Substitutions in an antibody Fv modelled against a pentapeptide repeat-containing protein

The target was a pentapeptide repeat-containing protein from Candidatus Handelsmanbacteria bacterium, or possibly one domain of it: MANDGHLKILHDETDVWNRWREENAHVMPDLNSADVGGANFRNADLNGANLRLAELGGADFSYATWTDGSKCAQGAIGGCNGG

The starting Fv comprised these VH and VL chains: VH: EVQLLQSGAELVRPGALVKLSCKASGFSITEYKMHWVKQRPEQGLEWFGWIVARYDVTIYDPKFQGKASITADTSSNTAYLQLSSLTSEDTAVYYCAGGRLGEAAFAYWGQGTSVTVSS VL: DVLMTQTPLSLPVSLGDQASISCRSSQSLVDSKGDTKLEWYLQKPGQSPKLLIYKVSNRASGVPDRFSGSGSGTDFTLKISRVEAEDLGVYYCFQSAEEPYTFGGGTKLEIK

Modelled complex:
């Protein structure tokens, strides 16, 4: 199950999330089974995050850093690289 | 009634350290991004950084990294700005300001705290 | 850093005149959420700044409708349709699209 605290930060503002990631680099974000459908996560640093079983449909990941460290393309909806 | 009440004026010597406070009432600082803004005499406004107390995260303008330390105490609903190694360039009025996450940056402002650095 | 350039630096007016203040940014102010993070503040003599306009054109609570904001891309304008004595002071544009957040240099609205 997702960590509710991590999920709250991710939904607030991307700059808050990214700063939290930078200050807590030792923490692996746990978003397992989270429902983030339709959310705006453009530019979010998701490197190393656990997104297993998460609902991503419609979520915008344009320019995000994905869980494997790769960069998502512009127009990445519902996952990285749009595709 | 929302209010940000800042601590009183400071007269300090070069090299000293000062800690300014900004007590919020009418809202919880855990719901806000709290900022500090500097205004030197007869000059414009300059942003120092913000803190989000709920997550204990801060960002600074790189020009003030090492000069400024922004903290918060949620139990007293107070944000703080600590300035170190003071010089005459630090003589200014310092404002705290706040806004809800995702809204205007500075919806509320404190009255300002004057810091004078003199030898 | 995003440079915010205001013109004019000083704007002498008669009461009742229309006033127009320009702010230009060195890059787009659209943030990662798609909002244009351009704000306007007024600092009256001896007072703290106060929010007038956020997200380009939204008036803050309690701000009279003679204040209006407009613009897109990198060019933004604050207009005051009929200047009143209480409007005198220094106006700042401000961006929170990219850290560090930056202010324009200010425009002093003053009586001729």
């Amino acid at each position: 199950m997702a960590n509710d605290g991590h999920l709250k930060i991710l939904h607030d503002e991307t700059d808050v999330w990214n700063r939290w990631r930078e200050e807590n680099a030792h923490v692996m974000p746990d978003l397992n089974s989270a429902d983030v459908g339709g959310a705006n996560f453009r530019n979010a640093d998701l490197n190393g995050a656990n997104l297993r079983l998460a609902e991503l449909g419609g979520a915008d990941f344009s320019y995000a850093t994905w869980t494997d460290g790769s960069k998502c393309a512009q127009g990445a909806i519902g996952g990285c690289n749009g595709g | 009634e929302v209010q940000l009440l800042q601590s009183g004026a400071e007269l300090v010597r070069p090299g000293a350290l000062v800690k300014l406070s900004c007590k919020a009432s009418g809202f919880s600082i855990t719901e806000y991004k709290m900022h500090w803004v500097k205004q030197r005499p007869e000059q414009g406004l300059e942003w120092f950084g913000w803190i989000v107390a709920r997550y204990d995260v801060t960002i600074y303008d790189p020009k003030f990294q090492g000069k400024a330390s922004i903290t918060a105490d949620t139990s007293s609903n107070t944000a703080y700005l600590q300035l170190s190694s003071l010089t005459s360039e630090d003589t200014a009025v310092y404002y705290c300001a706040g806004g809800r996450l995702g809204e205007a940056a500075f919806a509320y402002w404190g009255q300002g705290t004057s810091v004078t650095v003199s030898s | 850093d995003v440079l915010m350039t205001q013109t004019p630096l000083s704007l002498p007016v008669s009461l009742g005149d229309q006033a127009s203040i320009s702010c230009r940014s060195s890059q787009s102010l659209v943030d990662s959420k798609g909002d244009t993070k351009l704000e306007w503040y007024l600092q009256k003599p001896g007072q703290s700044p106060k929010l007038l306009i956020y997200k380009v054109s939204n008036r803050a609570s309690g701000v009279p409708d003679r204040f209006s904001g407009s613009g897109s891309g990198t060019d933004f304008t604050l207009k005051i349709s009929r200047v009143e004595a209480e409007d005198l002071g220094v106006y700042y544009c401000f961006q929170s699209a990219e850290e560090p957040y930056t202010f324009g240099g200010g425009t002093k609205l003053e009586i001729k």

The target site consisted of helical residues K8, I9, D12, T14, D15, V16, R19, W20 and E23, and loop residues E13, N40, R42 and N43. All structures and outcomes described here were computed, and none came from an assay. Residues are numbered sequentially along each chain, and those without a VH or VL label belong to the target. Each step modified the reference, the best design up to that point. The starting Fv, the first reference, could not be placed confidently on the target.

Step 1. VH L101A/VL Y101E was classified as affinity-reducing in the prediction. It shortened a CDR-H3 leucine and replaced a CDR-L3 aromatic ring with an acid. Neither design had a reliable pose, so contacts could not explain the loss.

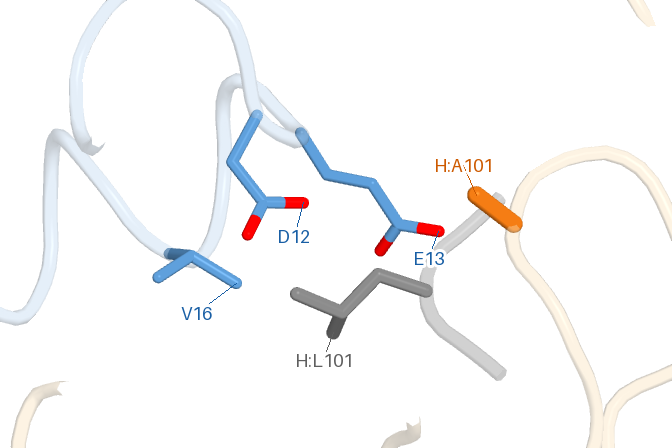
VH L101A near target D12, E13 and V16, with the old side chain gray, the new one orange and target residues blue. Only one of the repeated predictions is pictured each time, with dashes for its possible hydrogen bonds; only those that persist from model to model count as bonds in the text.

Step 2. Variant VH K33S/D56F gave a predicted loss in affinity. It removed a positive charge from CDR-H1 and exchanged a CDR-H2 acid for a hydrophobic ring, and its binding mode remained unresolved.

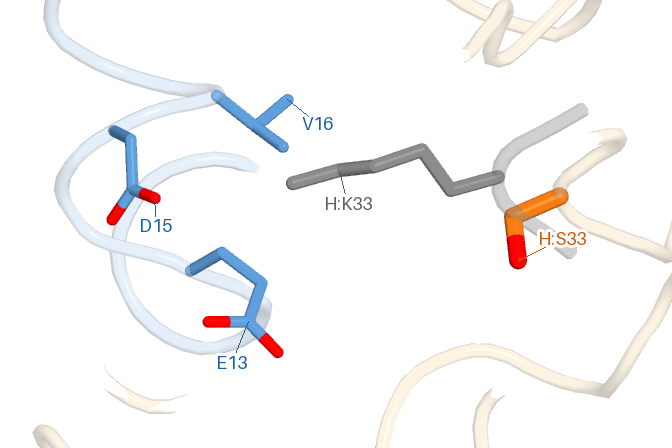
VH K33S near target E13, D15 and V16.

Step 3. The Fv with VH Y55T/D56E was expected to bind less avidly than the reference. A small polar residue and a longer acid, adjacent in CDR-H2, yielded no dependable contacts to interpret.

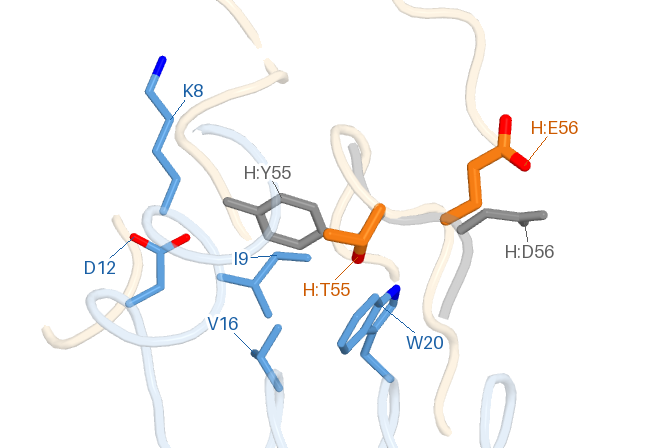
VH Y55T/D56E with target K8, I9, D12, V16 and W20.

Step 4. Once VH V52L/I59Y was introduced, binding was expected to decrease. Both CDR-H2 side chains grew, but without a settled pose there was no evidence that crowding was the cause.

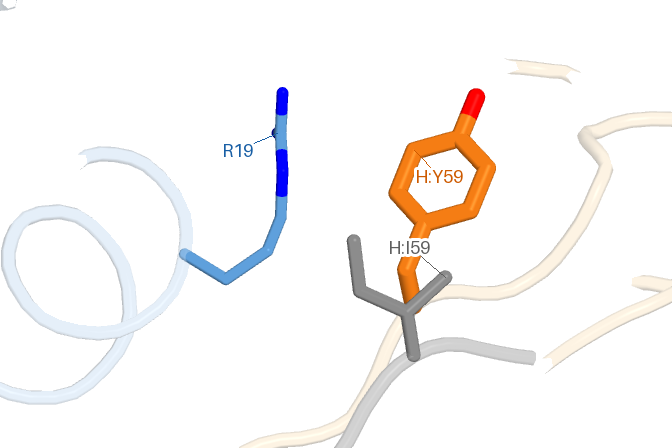
VH I59Y beside target R19.

Step 5. Following VH L101G/VL K33E, the target was predicted to be bound less well. The CDR-H3 side chain was removed and a CDR-L1 charge reversed. The placement stayed uncertain, and the starting Fv was retained.

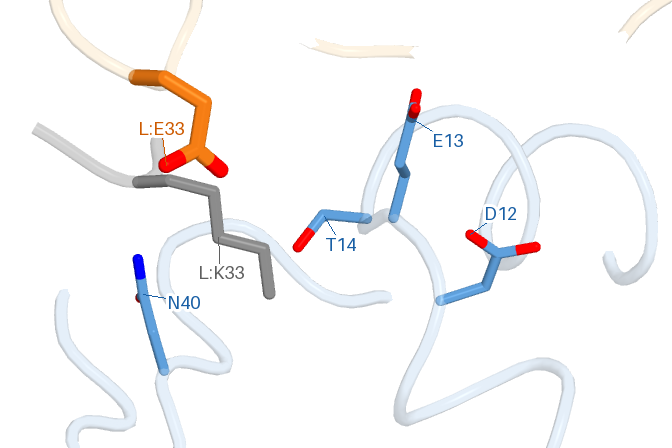
VL K33E near target D12, E13, T14 and N40.

Step 6. VH Y55W/T58I was classed as lowering predicted affinity. The added hydrophobic bulk in CDR-H2 produced no credible pose from which to explain the result.

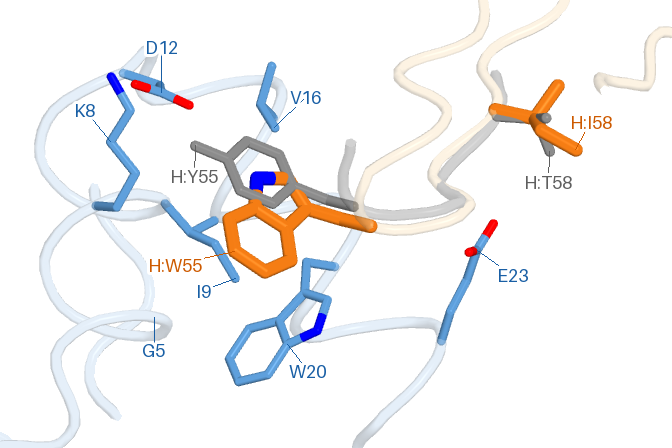
VH Y55W/T58I with nearby target residues, including I9, V16 and W20.

Step 7. Variant VH Y55I/L101F showed a predicted gain in affinity and became the reference. A confident pose emerged, with VH I55 in CDR-H2 resting against target I9 and W20, and VH F101 in CDR-H3 against I9 and E13. Isoleucine plausibly fitted this hydrophobic helical surface better than tyrosine, threonine or tryptophan, while phenylalanine offered a broader packing face than leucine, alanine or glycine. Neither substitution was tested alone, so the credit belonged to the pair.

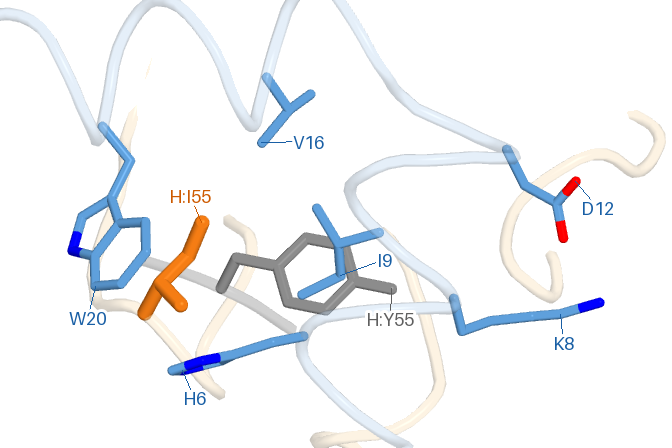
VH Y55I with nearby target residues, including I9, V16 and W20.

Step 8. The Fv with VL S32Q/K33Y was expected to bind far less avidly than the reference. In CDR-L1, VL S32 had hydrogen-bonded to target D15 and, through its backbone, to N43. VL K33 had packed against and hydrogen-bonded to T14 and N40, with a further bond to the H11 backbone. The variant lost its defined pose, suggesting that this polar network could not accommodate one or both bulkier residues.

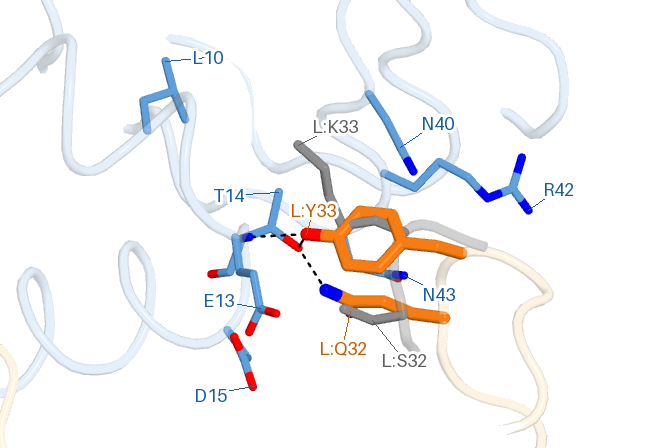
VL S32Q/K33Y with nearby target residues, including T14, D15, N40 and N43.

Step 9. With VH G102T/VL E99R, binding was expected to stay about level, and the reference was kept. The backbone hydrogen bond from VH position 102 moved from target E13 to D12, against which the threonine also packed. In CDR-L3, VL R99 formed salt bridges with E13 and D15, replacing that of VL E99 with R19. VH K33 gained a bridge to D12, while VH I59 lost R19 and VL S32 lost N43. Gains and losses apparently cancelled.

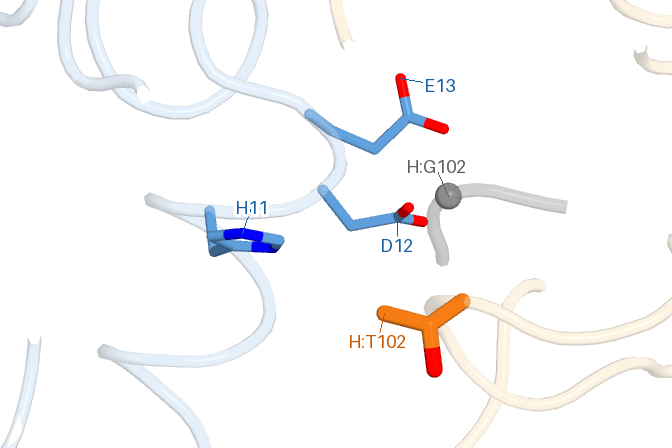
VH G102T beside target H11, D12 and E13.

Step 10. Following VH V57M/VL E98N, the target was predicted to be bound better, and both substitutions were carried forward. VH V57 had touched only target W20, whereas the longer methionine also reached R19. VL position 98 made no persistent contact before or after, so the added packing was the more visible explanation, although removing an acid near an acidic target might also have helped. Elsewhere, VH K33 shifted its packing from E13 to V16, and VL D31 approached the like-charged D15.

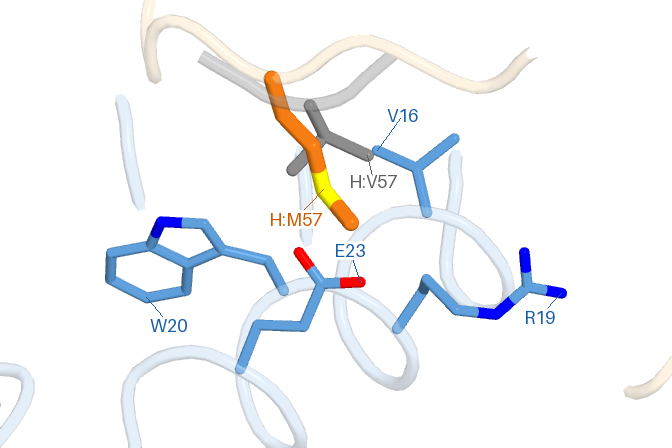
VH V57M with target V16, R19, W20 and E23.

Step 11. VH R54E/I55V was classified as strongly affinity-reducing in the prediction. VH R54 had lain against target G5 and I9, and VH I55 against I9 and W20; the variant could no longer be placed reliably. Glutamate may have been repelled by the target's acidic residues, and valine may have been too short to cover the hydrophobic patch, but the effects were not separated.

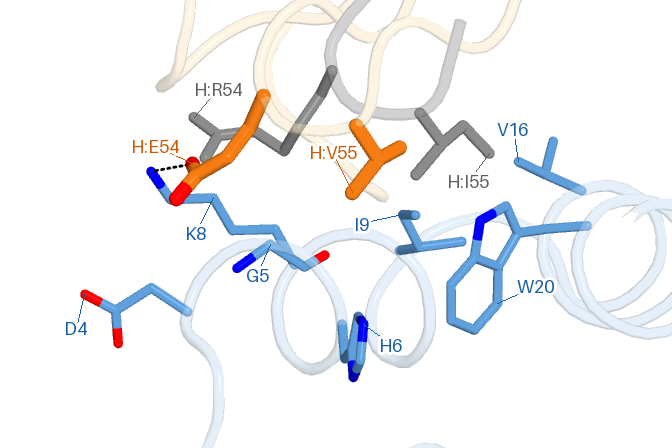
VH R54E/I55V with nearby target residues, including G5, K8, I9 and W20.

Step 12. Variant VH M57L/VL K33N gave a predicted gain in affinity and replaced the reference. VH L57 kept the packing against target R19 and W20 and added E23. VL N33 gave up the lysine's bond to the H11 backbone and its packing against T14, but hydrogen-bonded to the side chains and backbones of both T14 and N40. A compact amide, able to donate and accept hydrogen bonds, seemed well suited there. Salt bridges also appeared from VH E31 to K8 and from VH R54 to D12, while VH K33 and VH W50 left V16. The gain could not be assigned to either substitution alone.

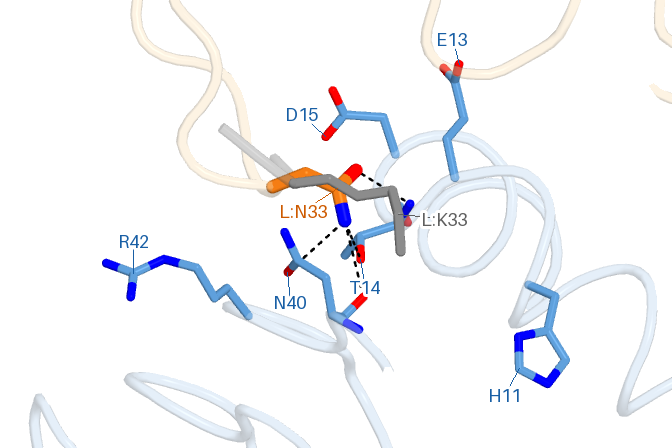
VL K33N with nearby target residues, including H11, T14 and N40.

Step 13. The Fv with VH E31W/VL S32N was expected to bind much less avidly than the reference. Tryptophan could not preserve the salt bridge from VH E31 in CDR-H1 to target K8, and asparagine enlarged a serine that had contacted T14, D15 and N43. Either change might have accounted for the loss of a reliable pose.

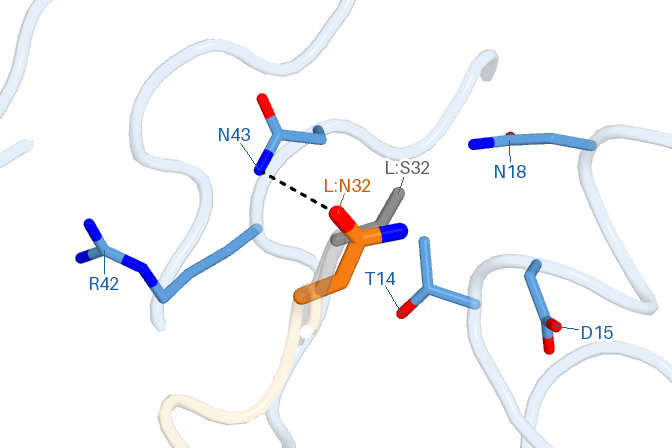
VL S32N with nearby target residues, including T14, D15 and N43.

Step 14. Once VH F101L/VL E99K was introduced, binding was expected to fall sharply. VH F101 had packed against target D12, E13 and V16, and VL E99 had paired with R19; no convincing pose remained. Since a positive residue at VL 99 had been tolerated in step 9, loss of the aromatic ring was the likelier cause, although this was not isolated.

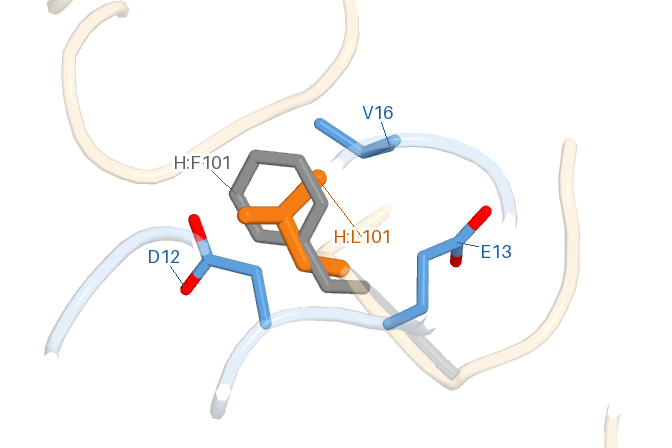
VH F101L near target D12, E13 and V16, with the variant laid onto the earlier design's pose.

Step 15. Following VH L57S/VL D31N, the target was predicted to be bound far less well. VH S57 hydrogen-bonded to target E23 but lost the leucine's packing against R19, W20 and E23. VL N31 removed the like-charge pairing with D15, which it only grazed. The VH T58 backbone gained a bond to R19, while the salt bridge from VL E99 to R19 disappeared. The new polar bonds and relieved repulsion apparently could not offset these losses.

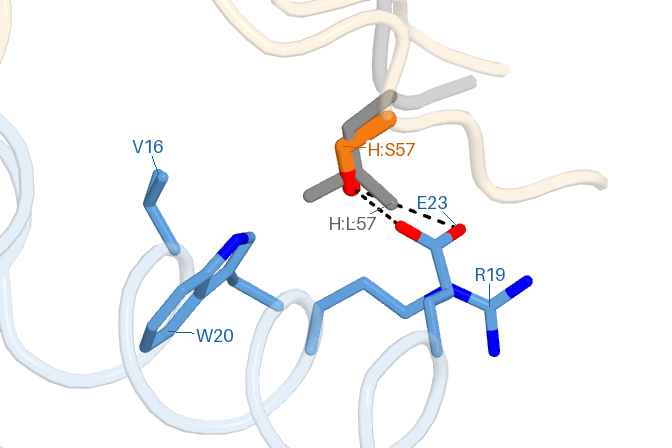
VH L57S with target V16, R19, W20 and E23.

Step 16. VH E31W/VL S32W was classed as greatly lowering predicted affinity. The tryptophans replaced the acid paired with target K8 and the serine bonded to D15 and N43, leaving the pose undetermined. VH E31W was shared with step 13 and could have explained both losses, although every enlargement of VL S32 had also accompanied a large predicted decline.

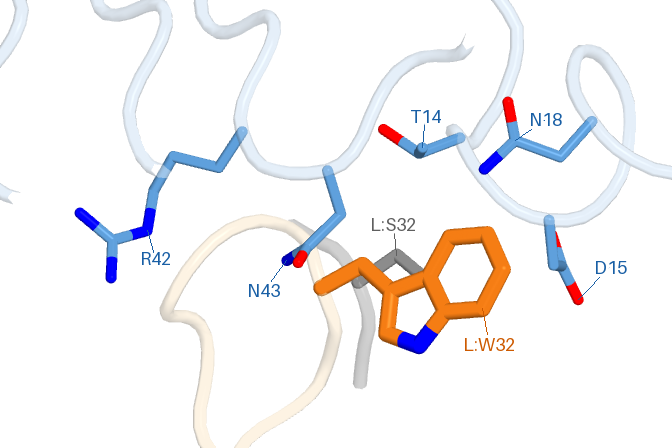
VL S32W with nearby target residues, including T14, D15 and N43.

The best design overall came from step 12 and carried VH Y55I/V57L/L101F and VL K33N/E98N. It was predicted to bind far better than the starting Fv, with moderate confidence in the interface.

Its sequence was: VH: EVQLLQSGAELVRPGALVKLSCKASGFSITEYKMHWVKQRPEQGLEWFGWIVARIDLTIYDPKFQGKASITADTSSNTAYLQLSSLTSEDTAVYYCAGGRFGEAAFAYWGQGTSVTVSS VL: DVLMTQTPLSLPVSLGDQASISCRSSQSLVDSNGDTKLEWYLQKPGQSPKLLIYKVSNRASGVPDRFSGSGSGTDFTLKISRVEAEDLGVYYCFQSANEPYTFGGGTKLEIK

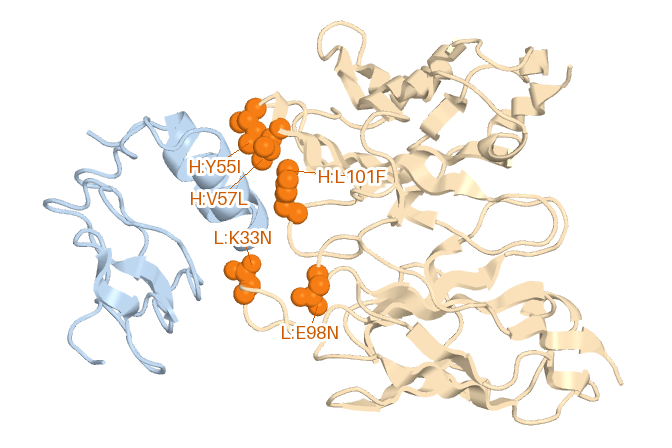
The final complex, with the target pale blue, the Fv pale orange and side chains differing from the start as orange spheres.

The predictions favored hydrophobic cover of the target's helical surface: isoleucine at VH 55 against I9 and W20, leucine at VH 57 against R19, W20 and E23, and phenylalanine at VH 101 against D12, E13 and V16. VH V52 and VH I59 extended this packing, and the VH G102 backbone bonded to E13. In CDR-L1 they favored compact polar residues, with VL S32 bonding to D15 and N43, and VL N33 to T14 and N40. Salt bridges linked VH E31 to K8, VH K33 to E13, VH R54 to D12 and VL E99 to R19.

With the caveat that substitutions were always tested in pairs, the predictions disfavored shrinking the hydrophobic residues at VH 55, 57 or 101, adding bulk at VL 32 or 33, and placing tryptophan at VH 31 or an acid at VH 54.